User: My target is a phage ABA sandwich domain-containing protein from Paenibacillaceae.

Target sequence: MNNTWSNLTSFERNLLVGIKVMDFPNNKNFSDDWKNSFTYHHDLGMWNYSTNPRQAYDVIEKLIDEGHVVEIKIHNLKQFFCRIALSTEILSGTSFSEAESFQESICLAALRAKGYVIT

Starting nanobody: QVQLVESGGRLVQTGGSLRLSCAASGDTDSLRYMGWFRQAPGKEREFVAAIFLQFDVTYYADSVAGRFTISRDNAKNTVALQMNSLKPEDTAIYYCAAGEDGPNGRDPSYWGQGTQVTVSS

Co-folded model of the target and the binder:
């Protein structure tokens, strides 16, 4: 199973962030109560971390509350960089995640900060 | 145009283990997930487990979490359900299911014919 960001749909990207970063219980997305699943809320425009910059900021807030530090660089409107590390893991070994959008750079960095292997 | 074929259902004793398998054939390139549902006599069909085909996310119903494991087999578009610590309440027809869109509040598009699992006391 290959974890390649470009091969994921927006729904799959958002679900992955929800489960791996935002601590959503993944068993409730398919429970007997389908209509209260992550899918239902996503269809209502909620939890769109990879496509909605405001909702990507919720990812940042979650990680900062956990003791992470976030660094963002914007080179132009299609080149965004984000790196996220625990405040105790200073500086040095954390590579930037690059994406064509603000929210995608955040999502990729957040997944990597949680140890999820994604390319 | 996708066909799902389950196998492995049988009679087992309480506390036993069983492995179900499901193979998808046909126009499978559009599939985004595969999973398992079950239906006990007199009950509605209920979700058991699912796995996404493009990334390593799995889902489980609360009633099976920690006891069942869904995985992809070595063959493309084949999934397995390893069922451990089986209980009489797990007795049901188990259906393989698959969808072309993410599980966005809609039922799976494709269903197998079902395989019977019976757990005796």
């Amino acid at each position: 199973m290959n974890n390649t960001w470009s091969n994921l749909t927006s729904f799959e990207r958002n679900l992955l962030v929800g489960i791996k970063v935002m601590d959503f219980p993944n068993n409730k997305n398919f429970s007997d109560d389908w209509k209260n699943s992550f899918t239902y809320h996503h269809d209502l425009g909620m939890w769109n971390y990879s496509t909605n910059p405001r909702q990507a900021y919720d990812v940042i807030e979650k990680l900062i509350d956990e003791g992470h530090v976030v660094e963002i660089k914007i080179h132009n409107l299609k080149q965004f960089f984000c790196r996220i590390a625990l405040s105790t893991e200073i500086l040095s070994g954390t590579s930037f995640s690059e994406a064509e959008s603000f929210q995608e750079s955040i999502c990729l960095a957040a997944l990597r900060a949680k140890g999820y292997v994604i390319t | 145009q996708v066909q799902l074929v389950e196998s492995g259902g049988r009679l087992v004793q309480t506390g036993g283990s069983l492995r179900l398998s499901c193979a998808a054939s046909g126009d499978t390139d559009s599939l985004r997930y595969m999973g398992w549902f079950r239906q006990a006599p007199g009950k509605e069909r209920e979700f058991v487990a699912a796995i996404f085909l493009q990334f390593d996310v799995t889902y489980y119903a609360d009633s099976v979490a920690g006891r069942f494991t869904i995985s992809r087999d070595n063959a493309k578009n084949t999934v397995a359900l390893q069922m451990n610590s089986l209980k009489p309440e797990d007795t049901a027809i188990y259906y393989c299911a698959a969808g072309e869109d993410g599980p966005n509040g809609r039922d799976p598009s494709y269903w197998g014919q079902g395989t019977q699992v019976t757990v005796s006391s």

How does this design sit?

Reply: Numbering sequentially along each chain, the binder's CDR2 residues Phe52, Phe55, Val57 and Tyr59 cover a hydrophobic patch of target Leu8, Leu15, Leu16 and Ile19. Binder Tyr33, Phe47 and Ala50 gather around target Phe30, and Arg32 in CDR1 forms a salt bridge with target Glu12. All structures and binding effects here are computed estimates that await experimental confirmation.

User: Pro103 in CDR3 rests on target Phe30 and has a backbone hydrogen bond with target Thr39. Would P103R leave binding unaffected?

Reply: No, predicted binding rises. Arg103 lies against target Phe11 and forms a salt bridge with target Asp43, so its reach and positive charge probably suit this spot. Binder Asp62 also pairs with target Lys28, and binder Arg106 meets target Trp34. This design becomes the parent sequence.

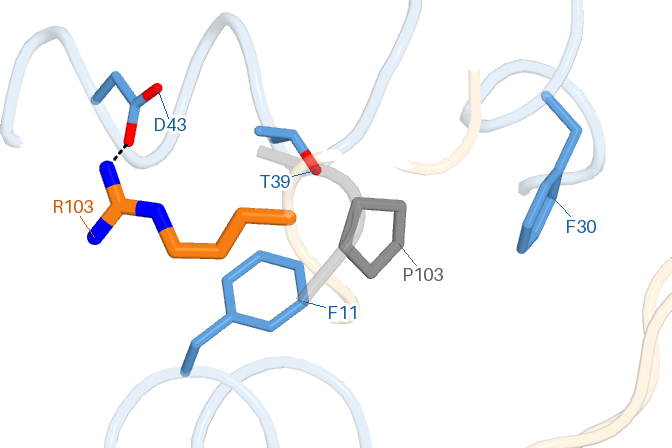
P103R near target Phe11, Phe30, Thr39 and Asp43, with the old side chain gray, the new one orange and target residues blue. Only one of the repeated predictions is pictured each time, with dashes for its possible hydrogen bonds; the text counts only contacts that most of the models share.

User: Binder Arg32 bonds with target Glu12 and the Asn7 backbone, while binder Arg106 contacts target Phe30 and Trp34. Does R32K+R106L weaken or strengthen the association?

Reply: It weakens it greatly in the prediction. No reliable pose emerges to explain why, and neither edit can be blamed individually.

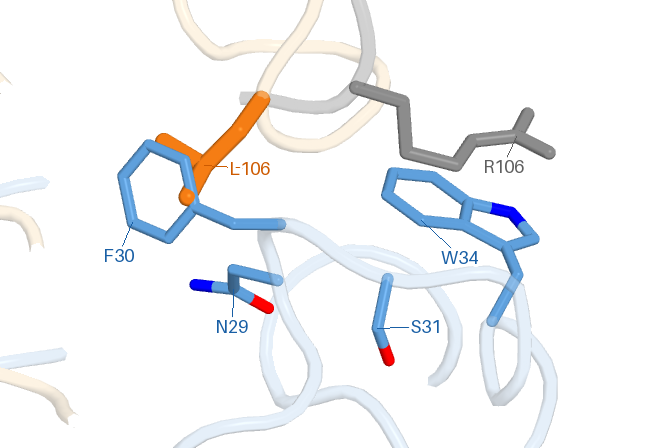
R106L laid onto the parent's pose, near target Phe30 and Trp34.

User: Gly105 in CDR3 only grazes target Asn29 and Phe30. Would G105K help or hurt?

Reply: It is predicted to hurt. Lys105 reaches target Phe30, but binder Asp62 loses its salt bridge with target Lys28. The loop may need glycine's small size or flexibility.

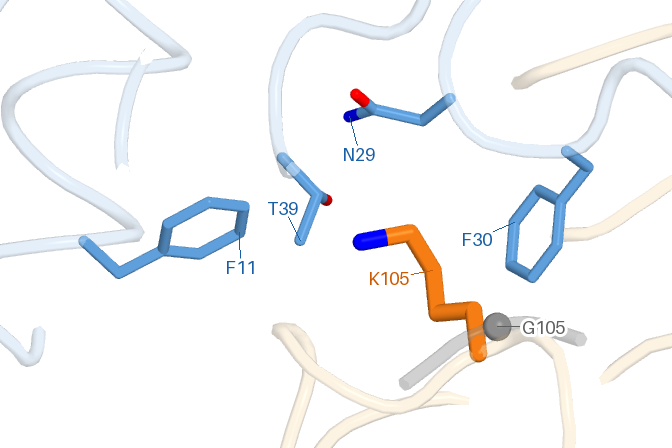
G105K beside target Asn29 and Phe30.

User: In CDR2, Gln54 skims target Asn2, Asn3, Leu8 and Glu12. Binder Tyr59 contacts target Leu15, Asn26, Asn27 and Phe30 and hydrogen-bonds to Asn29. Should I expect Q54F+Y59F to leave binding intact, or change it?

Reply: Expect a change for the better. Phe54 makes a backbone-to-backbone hydrogen bond with target Asn3, and binder Asp56 also bonds to that residue. Phe59 trades target Asn29 for Ile19, and binder Asp62 loses its salt bridge. Backbone pairing and more hydrophobic packing may both contribute, but the edits arrive together. Both join P103R in the parent sequence.

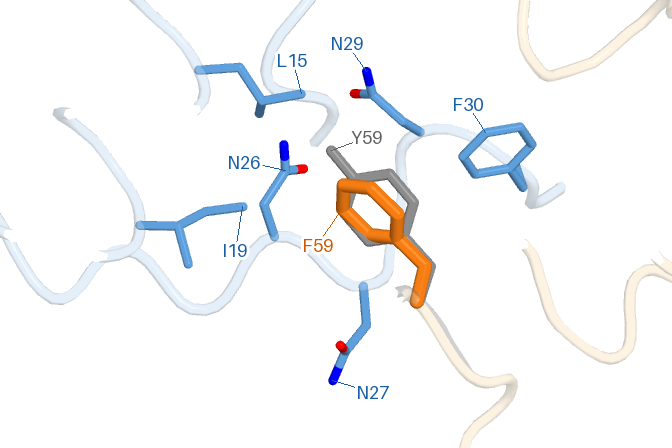
Y59F among target Leu15, Ile19, Asn26, Asn29 and Phe30.

User: Binder Phe55 lies across target Leu8, Glu12 and Leu16. Is it true that F55V would leave binding unaffected?

Reply: No, modelled binding drops. Val55 keeps the leucines but loses Glu12, and binder Phe54 and Asp56 lose hydrogen bonds with target Asn3. The ring may help position this part of CDR2.

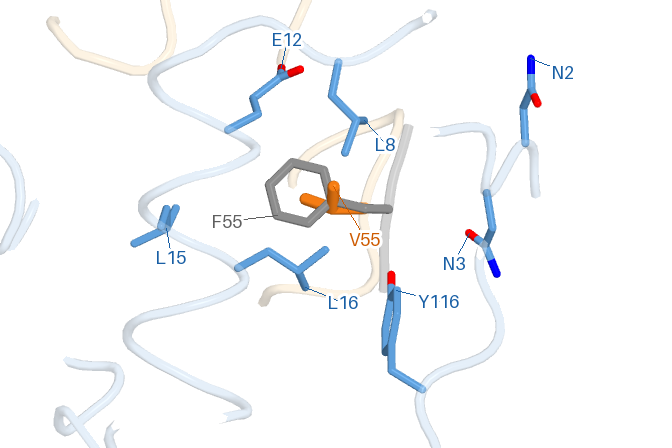
F55V near target Asn3, Leu8, Glu12 and Leu16.

User: Asn104 in CDR3 has no lasting target contact. Does N104G weaken or strengthen the association?

Reply: It weakens the predicted association. Gly104 only brushes target Phe11, Asn29 and Phe30, while binder Phe52 leaves target Glu12. The contacts explain little, though glycine might loosen the loop.

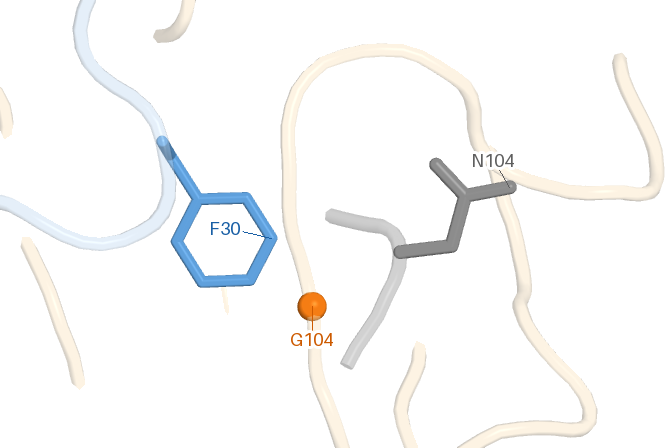
N104G near target Phe30.

User: Binder Arg103 engages target Phe11, Thr39 and Asp43. Would R103E help or hurt?

Reply: It hurts, by the prediction. Glu103 makes only glancing contact with target Asp43, and the salt bridge is gone. Binder Glu46 also ends up near target Asp32. Replacing an attractive charge pair with like charges is the likely cost.

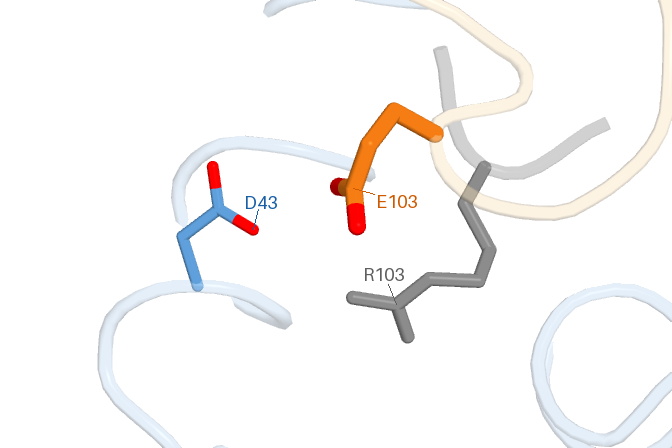
R103E near target Asp43, with the old binder laid onto the new pose.

User: In the current parent sequence, Gly105 lightly touches target Phe30. Should I expect G105K to leave binding intact here, or change it?

Reply: Expect a change for the worse. Lys105 again settles on target Phe30, while binder Phe52 loses that contact and binder Asp56 stops packing against target Tyr116. Lysine seems to disturb the interface in both backgrounds.

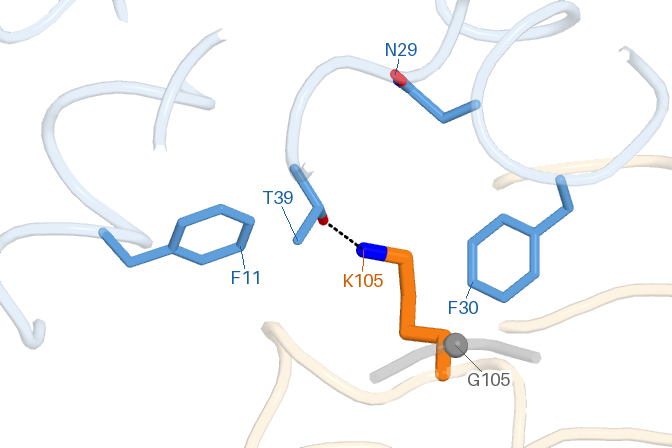
G105K near target Phe11, Asn29, Phe30 and Thr39.

User: Back at binder Phe55, on target Leu8, Glu12 and Leu16, would F55I leave binding unaffected?

Reply: No, computed binding falls. Ile55 reaches the same residues, but hydrogen bonds disappear between binder Asp56 and target Asn3 and between binder Arg103 and target Thr39. As with valine, a branched side chain probably seats the loop less well than a flat ring.

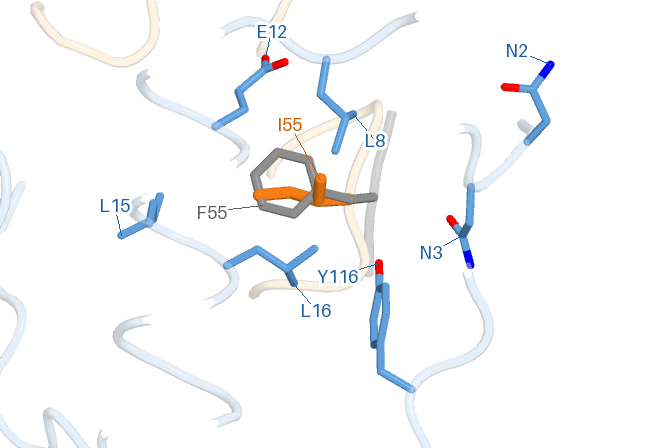
F55I beside target Leu8, Glu12 and Leu16.

User: Binder Phe55 has those same partners, and binder Arg106 leans on target Trp34. Does F55I+R106F weaken or strengthen the association?

Reply: It is predicted to weaken it sharply. Ile55 adds target Leu15, and Phe106 moves onto target Phe30, which binder Tyr33 and Ala50 lose. Since F55I alone costs less, R106F probably adds harm by competing for that ring.

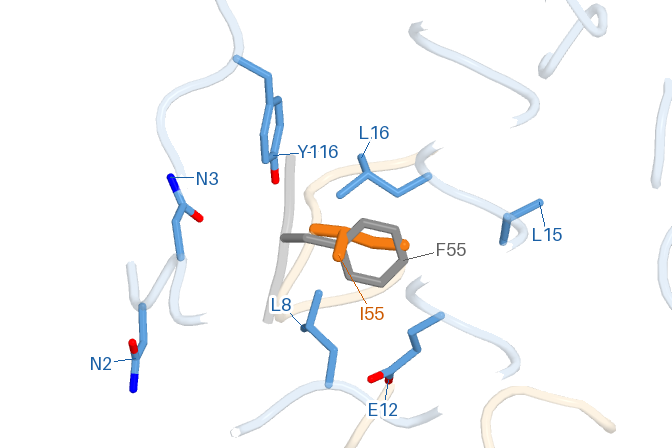
F55I among target Leu8, Glu12, Leu15 and Leu16.

User: Phe52 in CDR2 sits against target Glu12, Leu15 and Phe30. Would F52N help or hurt?

Reply: It hurts predicted binding badly. Asn52 scarcely reaches target Glu12, and binder Phe59 also loses target Leu15. A small polar side chain likely leaves this largely hydrophobic space unfilled.

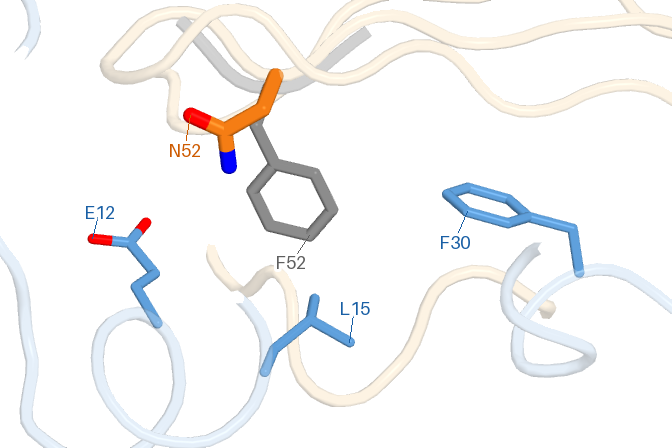
F52N near target Glu12, Leu15 and Phe30.

User: Gly102 in CDR3 grazes target Phe11, Asn29 and Thr39. Should I expect G102L to leave binding intact, or change it?

Reply: Expect it to worsen. Leu102 also brushes target Glu12, Leu15 and Phe30 without packing firmly. Binder Phe52 loses target Leu15 and Phe30, which suggests that leucine crowds it out.

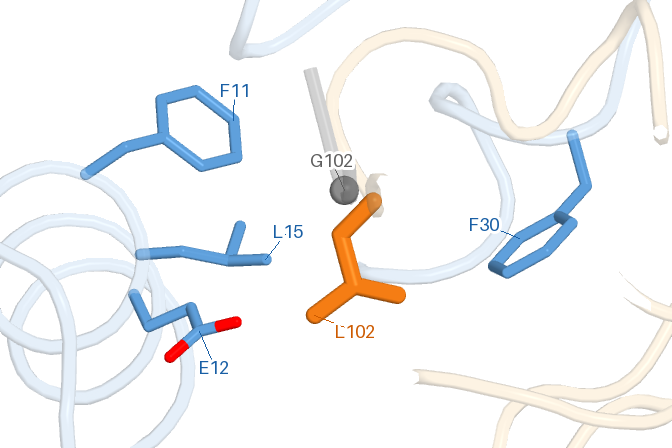
G102L among target Phe11, Glu12, Leu15 and Phe30.

User: Tyr33 in CDR1 rests on target Phe30, which binder Gly105 just skims. Is it true that Y33E+G105K would leave binding unaffected?

Reply: No, predicted binding drops. The pose shifts, neither new residue holds a steady contact, and binder Ala50 and Phe52 lose target Phe30. Removing the tyrosine ring may contribute, but G105K is already unfavorable alone.

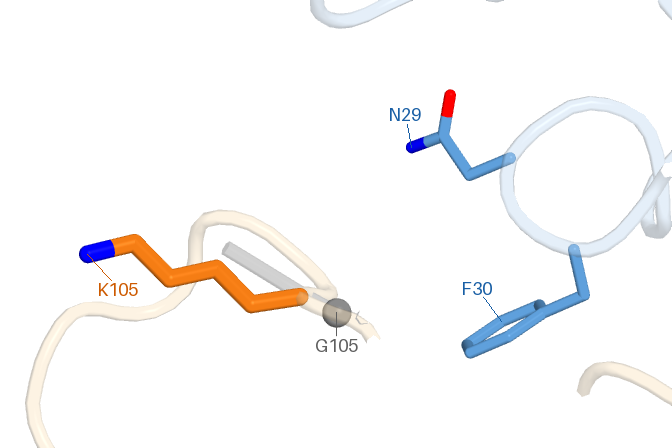
G105K near target Asn29 and Phe30.

User: Binder Phe59 contacts target Leu15, Ile19, Asn26, Asn27 and Phe30, and binder Arg103 engages target Phe11, Thr39 and Asp43. Does F59Y+R103E weaken or strengthen the association?

Reply: It greatly weakens the modelled association. Tyr59 loses target Leu15, and Glu103 has no stable partner. The loss exceeds that of R103E alone, suggesting that position 59 does better without the hydroxyl, at least in this background.

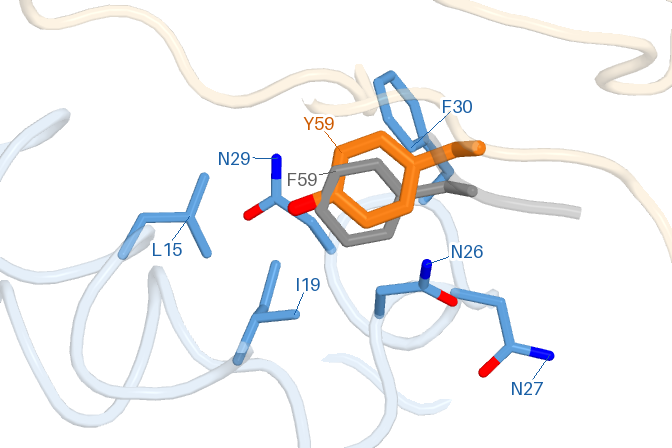
F59Y among target Leu15, Ile19, Asn26, Asn27 and Phe30.

User: With binder Phe52 against target Glu12, Leu15 and Phe30, would F52K help or hurt?

Reply: It is predicted to hurt severely, leaving no dependable pose to inspect. Lysine could in principle pair with target Glu12, but putting a charge between Leu15 and Phe30 is probably costly.

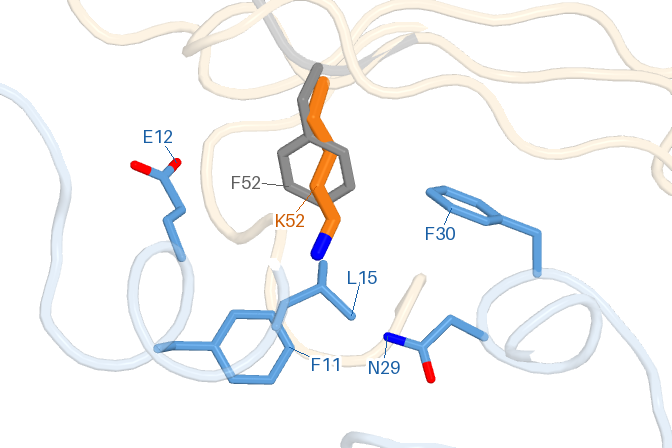
F52K laid onto the parent's pose, near target Glu12, Leu15 and Phe30.

User: F52I replaces the same ring between target Glu12, Leu15 and Phe30. Should I expect binding to stay intact, or change?

Reply: Expect a large change for the worse. Ile52 keeps only target Phe30, and CDR2 loses hydrogen bonds with target Asn3 and Tyr116. Hydrophobicity alone appears insufficient, so the ring's size and shape likely matter.

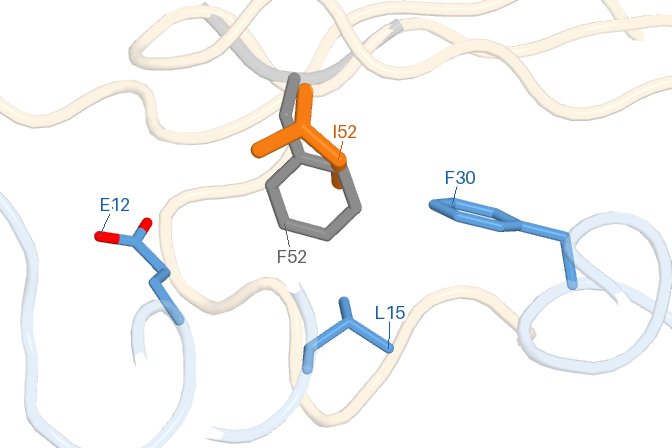
F52I beside target Glu12, Leu15 and Phe30.

User: Binder Val57 touches target Ile19, while binder Asn104 has no steady partner. Would V57I+N104G leave binding unaffected?

Reply: No, computed binding falls, although Ile57 adds target Leu16 and Gly104 grazes target Phe30. N104G is unfavorable alone and may account for the loss, leaving the effect of V57I unclear.

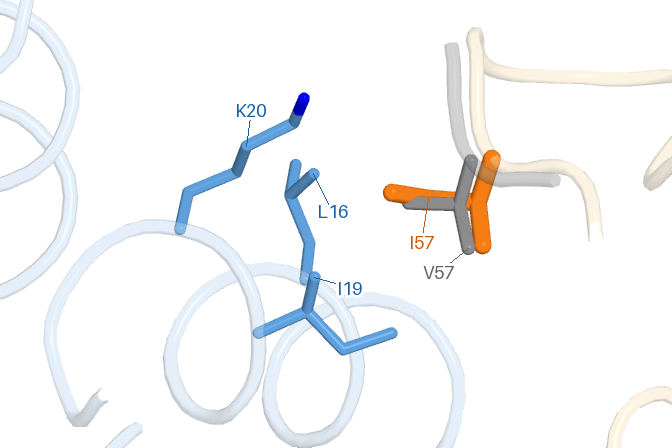
V57I near target Leu16, Ile19 and Lys20.

User: Binder Tyr33 lies against target Phe30. Does Y33F weaken or strengthen the association?

Reply: It does neither, to judge from the prediction. Phe33 keeps that contact, so the hydroxyl seems dispensable. The parent sequence retains Tyr33.

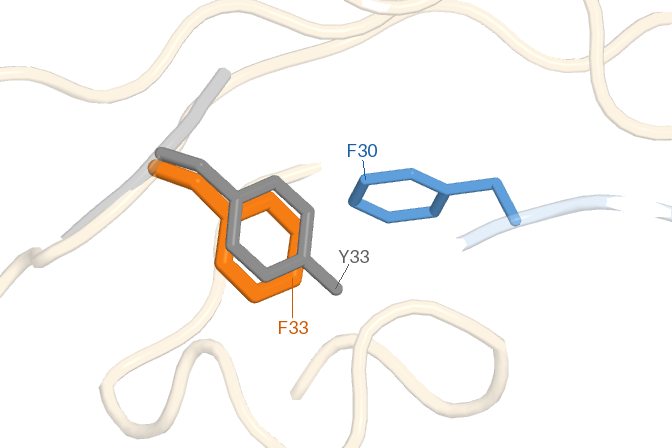
Y33F beside target Phe30.

User: Which design is best overall?

Reply: It is P103R+Q54F+Y59F, predicted to bind far better than the start, with moderate confidence in the modelled interface.

Final sequence: QVQLVESGGRLVQTGGSLRLSCAASGDTDSLRYMGWFRQAPGKEREFVAAIFLFFDVTFYADSVAGRFTISRDNAKNTVALQMNSLKPEDTAIYYCAAGEDGRNGRDPSYWGQGTQVTVSS

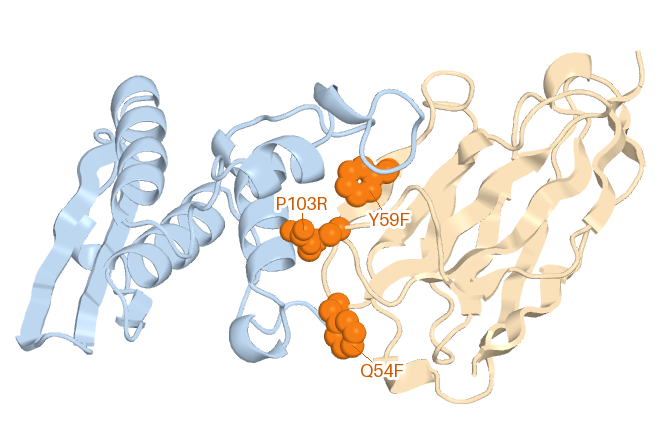
The final complex, with the target pale blue, the binder pale orange and the side chains changed by P103R+Q54F+Y59F as orange spheres.

User: What does this target want from a binder?

Reply: The predictions favor an aromatic CDR2 over the target's hydrophobic helix face. Binder Phe52 spans target Leu15 and Phe30, binder Phe55 covers target Leu8 and Leu16, and binder Phe59 reaches target Leu15 and Ile19. At the edge, binder Phe54 and Asp56 hydrogen-bond with target Asn3. Either tyrosine or phenylalanine at binder position 33 suits target Phe30.

They also favor arginine at binder position 103, facing target Asp43. Binder Arg32, paired with target Glu12, and binder Arg106, on target Trp34, look worth keeping, though neither is edited alone.

In the binder, the predictions argue against replacing Phe52, putting valine or isoleucine at 55, adding negative charge at 103, enlarging Gly102 or Gly105, and placing glycine at 104. Side chains that reach target Phe30 at the expense of its existing partners tend to lower predicted binding.